Researcher: The target is a SET domain-containing protein-lysine N-methyltransferase from Nitrospinota, possibly just one domain of it: MKLKEGDSLFDPMSRNNGEVTKIINHPNGKLVTIRWRVDDHLPHDTEHFYSKIVKSIKKGEIEHTPSSEN

The starting nanobody, numbered sequentially along its chain, is: QVKLEESGGGSVQAGGSLRLSCAASGHIDSNKIMGWFRQVPGKEREGVARIHIGDGRTWYADSVRDRFTISQDNAKNTVYLQMNSLKLEDTAIYYCTLWDSIFSVLFYEQGVWGQGTQVTVSS

The two are predicted to dock like this:
């Protein structure tokens, strides 16, 4: 499976809703920025290696919903 | 800052059971997630089980599903990991973790970690 900008992520344990906002190519792997939204909190951004996100999806820790655009 | 203290590790024969405990040194509010990771020397840490303190939602790794059960005792600020039908491959250092659910699991390294407890399963 493939992550792209605009894709949705969901963490069911925290009920955190994420959007992939940016993917940057880097020699040591792609870096992915996710904007998270949780209930009463302001949105916050996190940055992770692409491979870490894919591993979490495969383990069932994070749910991935591809966007219709691409 | 909250500290975590694991106990209950040890040696057991394959097919046996162990119960790990993780006591927090202070109050654990309802927006926290507690859980267990394990690490075999030379390999990456892997998630084992997690529980959301506020509503009791759980997550289990596929390798332990149906054999391990995570539970909580909120009055004691403690979570437990009941480990049944233990296999040789369950041998590892088990770490208790705690983090704020405002963050996704992708941030697990930034949470609070215990010192670890050894579980050894022999044939």
């Amino acid at each position: 499976m493939k992550l792209k900008e605009g894709d949705s992520l969901f963490d069911p344990m925290s009920r955190n809703n994420g959007e992939v906002t940016k993917i940057i190519n880097h020699p040591n792997g792609k870096l992915v920025t996710i904007r998270w939204r949780v209930d009463d909190h302001l949105p916050h951004d996190t940055e992770h290696f692409y491979s870490k996100i894919v591993k979490s999806i495969k383990k069932g820790e994070i749910e991935h919903t591809p966007s219709s655009e691409n | 800052q909250v500290k975590l203290e694991e106990s209950g590790g040890g040696s057991v024969q394959a097919g046996g059971s162990l119960r790990l405990s993780c006591a927090a040194s202070g109050h654990i509010d309802s927006n926290k997630i507690m859980g267990w990771f394990r690490q075999v020397p030379g390999k990456e840490r892997e998630g084992v089980a997690r529980i959301h303190i506020g509503d009791g939602r759980t997550w289990y790794a596929d390798s332990v599903r149906d054999r391990f059960t995570i539970s909580q005792d909120n009055a004691k600020n403690t979570v437990y990991l009941q480990m049944n039908s233990l296999k040789l491959e369950d041998t590892a250092i088990y770490y208790c973790t705690l983090w704020d659910s405002i963050f996704s699991v992708l941030f697990y390294e930034q949470g609070v970690w215990g010192q670890g407890t050894q579980v050894t399963v022999s044939s």

Modeller: All structures and outcomes here are model predictions, with no experimental testing behind them.

Researcher: The first round changes binder Arg50 to His in CDR2, and Leu106 to Tyr, Phe107 to Tyr and Glu109 to Phe in CDR3. Arg50 and Glu109 form salt bridges with target Glu61 and Lys52. Leu106 nestles against target Trp36, His48, Ile53 and Ile62, and Phe107 against Thr46 and His48. What happens?

Modeller: The variant ranks far lower, with no reliable binding pose. Removing salt bridges while crowding the leucine's site could explain it, but no mutation can be singled out.

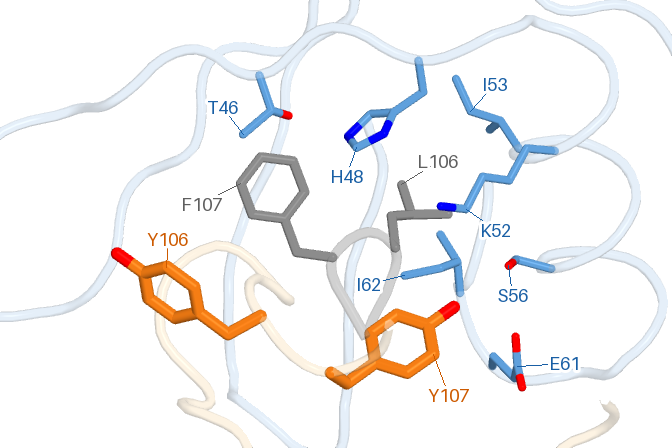
Leu106 to Tyr and Phe107 to Tyr, overlaid on the earlier pose near target His48, Ile53 and Ile62, with old side chains gray, new ones orange and target residues blue. Here and below, any dashes link polar atoms that lie close in one sampled model; some don't hold up in repeat predictions, and the text doesn't count them.

Researcher: What about binder Thr58 to Gln in CDR2? The threonine only grazes target Met13.

Modeller: That is predicted to be neutral, so the starting design remains the running best. Glutamine also just grazes Met13, suggesting a peripheral position, although binder Glu109 loses its salt bridge to target Lys52.

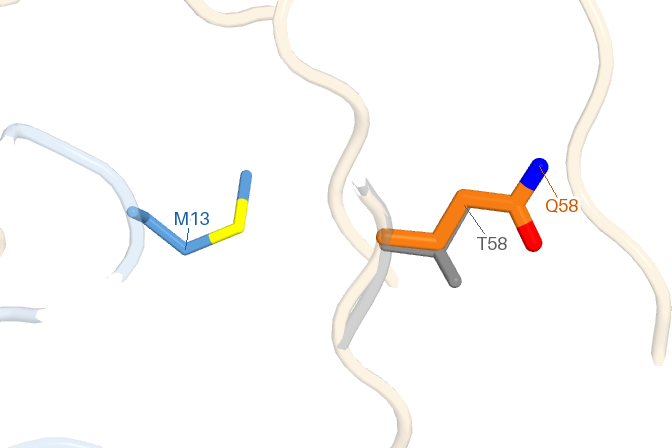
Thr58 to Gln beside target Met13.

Researcher: Next come binder Trp99 to Val, Ile102 to Phe, Ser104 to Thr and Gln110 to Leu, all in CDR3. Ile102 touches target His41 and hydrogen-bonds through its backbone to Asn16, while Ser104 lies against target Asp11 and Trp36. The others make no lasting contact.

Modeller: Predicted affinity rises, and this becomes the running best. Phe102 keeps the old contacts and reaches target Val38 and His44, while Thr104 adds Asn16. Val99 and Leu110 stay off the target, and binder Ile33, Ser101 and Phe103 lose some packing. The larger ring and extra methyl may fill the surface better, though the credit belongs to the group.

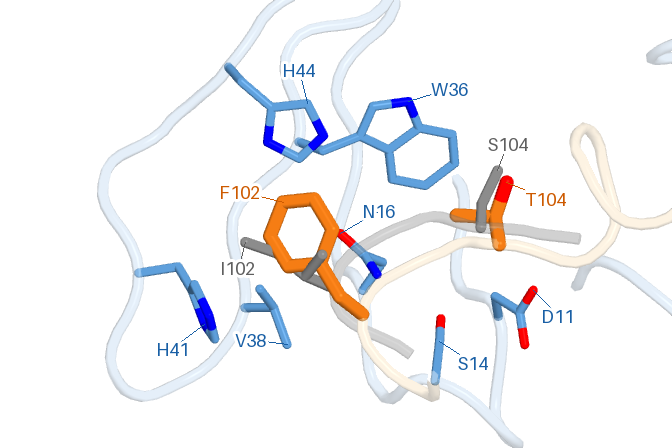
Ile102 to Phe and Ser104 to Thr among target Asn16, Trp36, Val38, His41 and His44.

Researcher: And binder Arg57 to Lys with Phe103 to Leu? Arg57, in CDR2, hydrogen-bonds to the backbone of target Pro12 and Met13 and lies against Met13 and Arg15. Phe103 skims target Ser14 and Asn16.

Modeller: The pair is predicted to be strongly deleterious and is dropped. No dependable pose emerges. Lysine keeps the charge but lacks arginine's flat hydrogen-bonding group, which may matter, though Leu103 could also contribute.

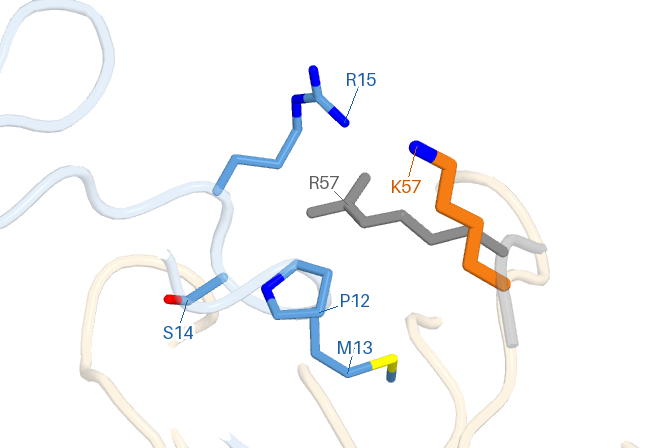
Arg57 to Lys beside target Pro12, Met13 and Arg15.

Researcher: How does binder Leu106 to Val fare? The leucine now packs against target His48 and Ile53, with a backbone hydrogen bond to Lys52.

Modeller: It ranks lower, so leucine stays. Valine keeps only the His48 contact, and binder Thr104 loses its packing on target Asp11. The shorter side chain probably cannot reach far enough into this partly hydrophobic site.

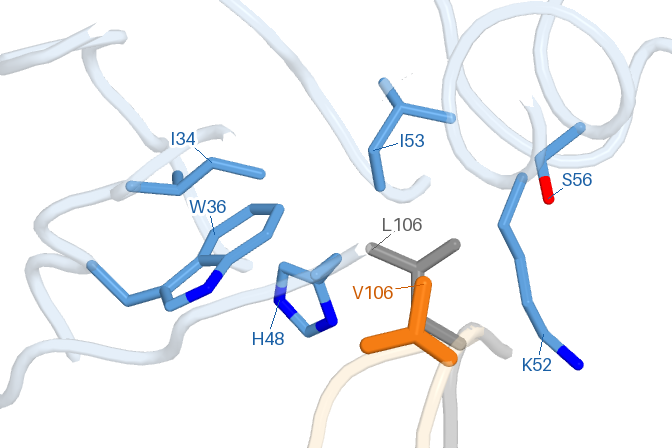
Leu106 to Val near target His48, Lys52 and Ile53.

Researcher: Take binder Arg50 to Lys, Arg57 to Leu, Thr104 to Tyr and Glu109 to Gln. Arg50 pairs with target Glu61 and touches Met13, and Arg57 holds the target's Pro12–Met13 backbone. Thr104 sits against target Asp11, Asn16 and Trp36, while Glu109 brushes Lys52.

Modeller: Predicted affinity falls sharply, and the set is discarded. The pose is uncertain. Leucine cannot supply Arg57's side-chain hydrogen bonds, and tyrosine may be too bulky at 104, but these effects cannot be separated.

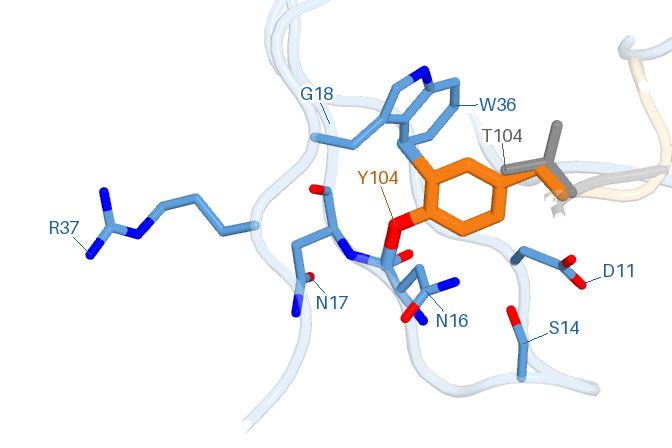
Thr104 to Tyr near target Asp11, Asn16 and Trp36.

Researcher: What of binder Arg57 to His alone? Alongside its hydrogen bonds and packing, the arginine sits close to the like charge of target Arg15.

Modeller: This ranks far lower, and arginine is retained. Histidine keeps the hydrogen bonds and packing without the like-charge pairing, so local contacts don't explain the result. Elsewhere, binder Ile33 and Ser101 gain contacts, but Glu44 loses its salt bridge to target Lys55, Thr104 loses target Asn16, and Leu106 loses target Ile53. The shorter residue may shift how the whole nanobody sits.

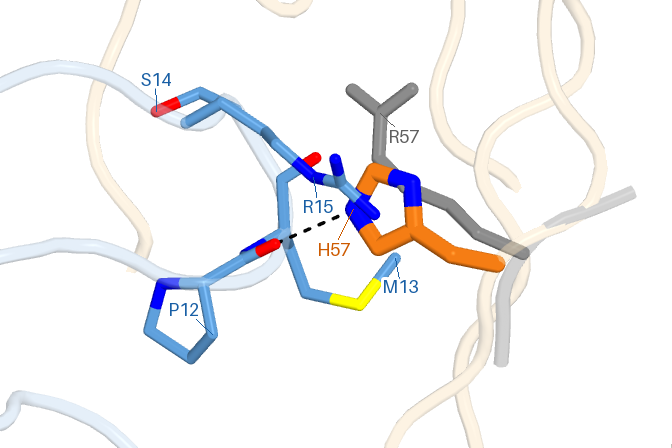
Arg57 to His beside target Pro12, Met13 and Arg15.

Researcher: Then there is binder Tyr108 to Ile in CDR3. In the running best, the tyrosine has no persistent contact with the target.

Modeller: The mutation is predicted to strengthen binding greatly, giving a new running best. Isoleucine makes no persistent contact either, so contacts offer no explanation. A beta-branched residue might favor the loop's bound shape, but that is conjecture.

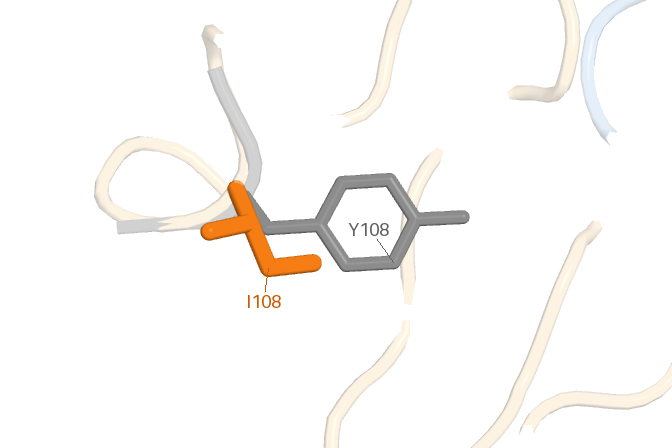
Tyr108 to Ile, with no target residue close enough to be drawn.

Researcher: Consider binder His52 to Arg in CDR2, with Phe102 to Ile, Val105 to Ile and Leu106 to Ile. His52 grazes target Met13, and Phe102 covers target Val38, His41 and His44. Val105 meets target Glu61 and Ile62, and Leu106 meets His48, Lys52 and Ile53.

Modeller: Together they are predicted to weaken binding substantially, and are not kept. Ile102 loses the ring's packing, while Ile105 and Ile106 preserve or extend their contacts. Binder Arg52 hydrogen-bonds to the target's Met13 backbone but approaches positive Arg15, and binder Arg57 loses its own Met13 bond and Arg15 packing. Competition between the binder's arginines and loss of the ring are plausible causes.

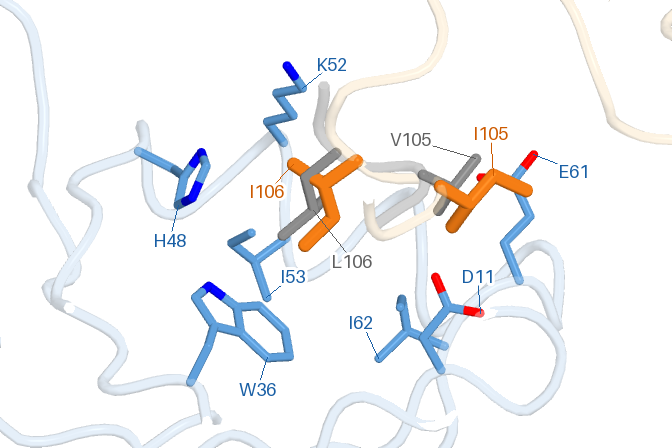
Leu106 to Ile and Val105 to Ile near target Trp36, His48, Ile53 and Ile62.

Researcher: What does binder Trp59 to Asp do? This CDR2 tryptophan rests on target Met13, Gly60 and Glu61 and hydrogen-bonds to the Gly60 backbone.

Modeller: Predicted affinity drops steeply, so tryptophan stays. No trustworthy pose is found. Aspartate removes a broad aromatic surface and would put negative charge near target Glu61, both likely costs.

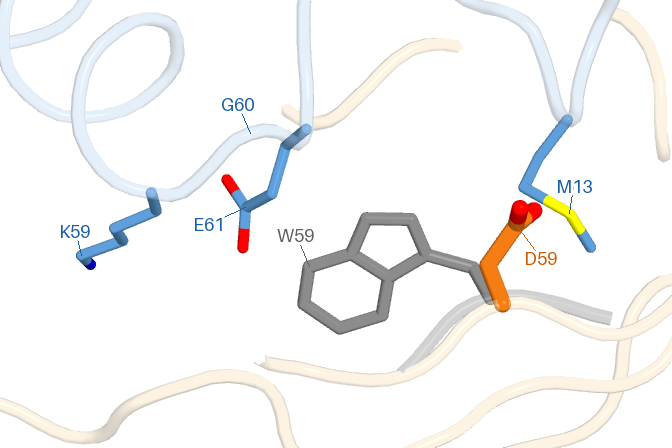
Trp59 to Asp, overlaid on the earlier pose near target Met13, Gly60 and Glu61.

Researcher: Now binder Arg57 to Gln, Ser101 to Thr, Phe102 to Leu and Phe103 to Val. Arg57 grips the target's Pro12–Met13 backbone, and Phe102 lies on target Val38, His41 and His44. Ser101 and Phe103 lightly touch target Ser14 and Asn16.

Modeller: The combination ranks far lower and is set aside, with no convincing pose. The result fits a preference for Arg57 and a ring at 102, without isolating either.

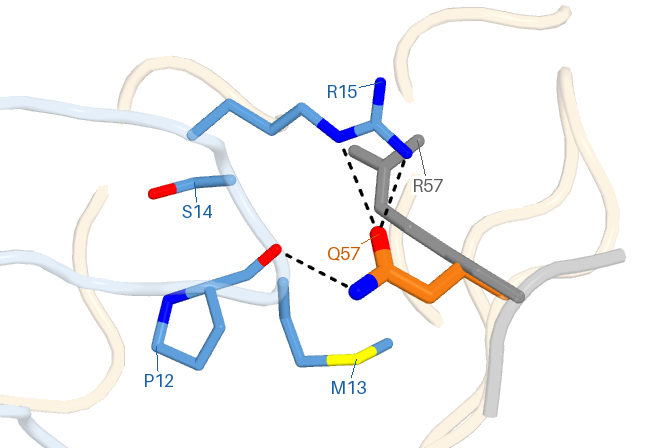
Arg57 to Gln beside target Pro12, Met13 and Arg15.

Researcher: How about binder Phe102 to His, Phe103 to Thr, Val105 to Lys and Glu109 to Arg? Phe102 contacts target Val38, His41 and His44, and Phe103 skims Ser14 and Asn16. Val105 packs against target Glu61 and Ile62, and Glu109 forms a salt bridge with Lys52.

Modeller: These are predicted to be highly deleterious, leaving the running best unchanged. The pose is unresolved. Arg109 would face a like charge, and Lys105 would bring charge against hydrophobic target Ile62, so several causes are possible.

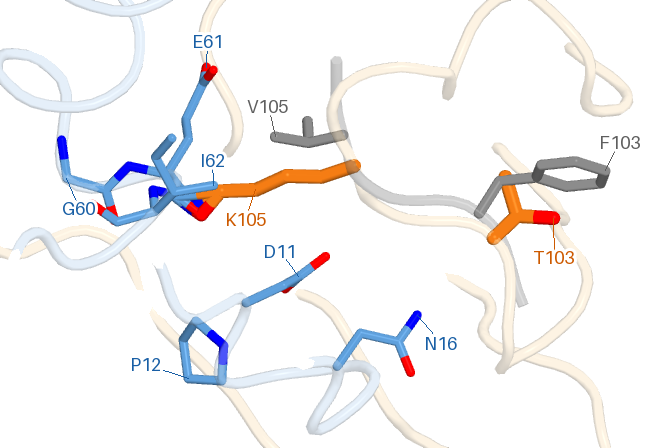
Val105 to Lys and Phe103 to Thr near target Asp11, Asn16, Glu61 and Ile62.

Researcher: Another round combines binder His52 to Arg, Val99 to Lys, Val105 to Ile and Leu106 to Ile. His52 brushes target Met13, and Val99 has no stable contact. Val105 adjoins target Glu61 and Ile62, and Leu106 adjoins His48, Lys52 and Ile53.

Modeller: It ranks far below the running best and is dropped. No reliable pose appears. Phe102 is intact this time, so suspicion falls on the mutations shared with round nine, or on the new charge at 99.

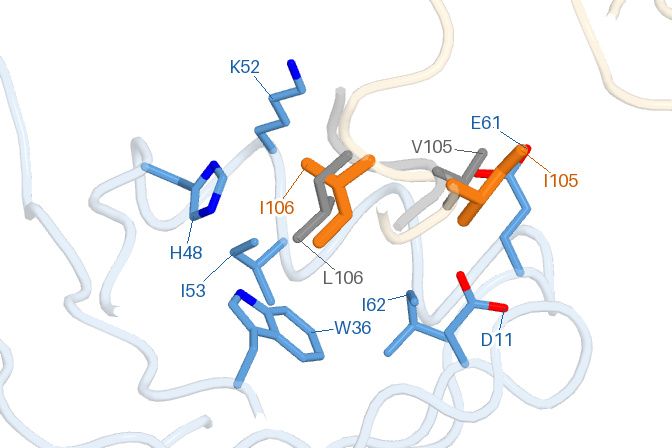
Leu106 to Ile and Val105 to Ile near target Asp11, His48, Ile53 and Ile62.

Researcher: And binder Val105 to Ile with Phe107 to Ser? Val105 packs against target Glu61 and Ile62, and its backbone hydrogen-bonds to Asp11. Phe107 lies on target Thr46 and His48.

Modeller: The pair is predicted to be beneficial and becomes the running best. Ile105 keeps valine's contacts, while Ser107 only grazes the ring's former partners. Binder Ile33 and Ser101 regain packing on target Ser14, and Ser101 gains a backbone hydrogen bond to Asn16, though Phe102 loses target Val38. The loop may settle differently, with neither mutation separately credited. Ile105 thus seems unlikely to explain the earlier losses by itself.

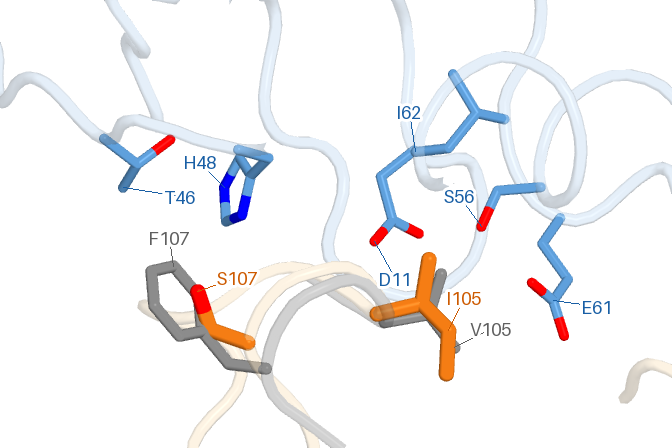
Val105 to Ile and Phe107 to Ser near target Thr46, His48, Glu61 and Ile62.

Researcher: What about binder Ser101 to Asp? The serine touches target Ser14 and makes that backbone bond to Asn16.

Modeller: It ranks about level, and serine is kept. Aspartate only skims both residues, while binder Phe102 recovers target Val38. The changes may offset each other.

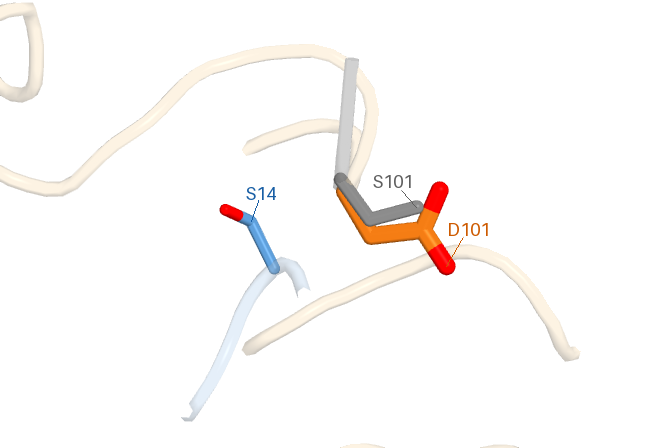
Ser101 to Asp beside target Ser14.

Researcher: And binder Ile105 to Asp? The isoleucine packs against target Glu61 and Ile62, with its backbone bonded to Asp11.

Modeller: That is predicted to weaken binding severely, so isoleucine stays. No credible pose remains. Aspartate would give up hydrophobic packing and probably repel target Asp11 and Glu61.

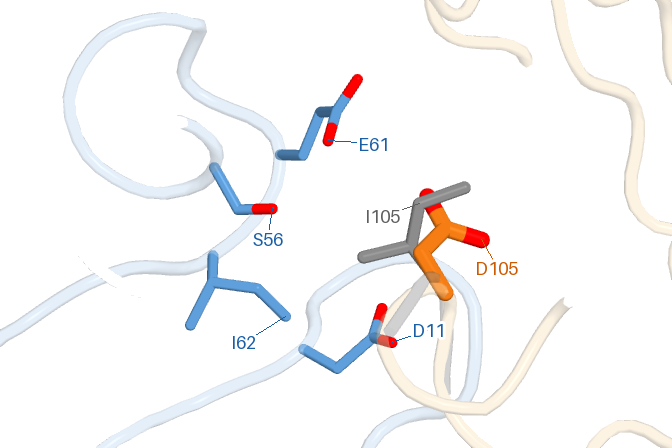
Ile105 to Asp near target Asp11, Glu61 and Ile62.

Researcher: Which design is best overall?

Modeller: The one from round fourteen, which ranks far above the start and has a confidently predicted interface. It carries Trp99 to Val, Ile102 to Phe, Ser104 to Thr, Val105 to Ile, Phe107 to Ser, Tyr108 to Ile and Gln110 to Leu.

Its sequence is: QVKLEESGGGSVQAGGSLRLSCAASGHIDSNKIMGWFRQVPGKEREGVARIHIGDGRTWYADSVRDRFTISQDNAKNTVYLQMNSLKLEDTAIYYCTLVDSFFTILSIELGVWGQGTQVTVSS

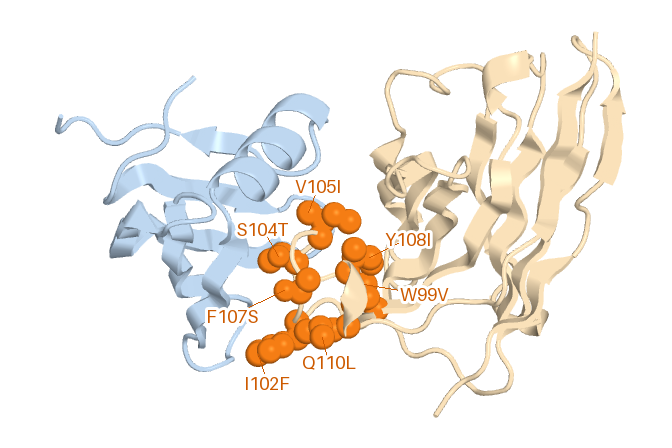
The final complex, with the target pale blue, the binder pale orange and side chains that differ from the start as orange spheres.

Researcher: What does this target want from a binder?

Modeller: In CDR2, the predictions favor Arg57 and Trp59 around target Met13, combining packing with hydrogen bonds to the target's backbone. In CDR3, they favor a mid-sized hydrophobic residue at 105 against target Ile62, and leucine's reach at 106 toward His48 and Ile53. Phe102 on target His41 and His44, and a compact Thr104 by Trp36, have support only from grouped mutations. Isoleucine is preferred to tyrosine at 108 despite making no steady contact.

Binder Glu44, Asp55 and Glu109 supply salt bridges to target Lys55, Arg15 and Lys52, though none is varied alone. Binder positions 58 and 101 look tolerant, and 107 can do without its ring. The predictions argue against replacing Arg57, shortening Leu106, or placing acidic side chains at 59 or 105, near target Glu61.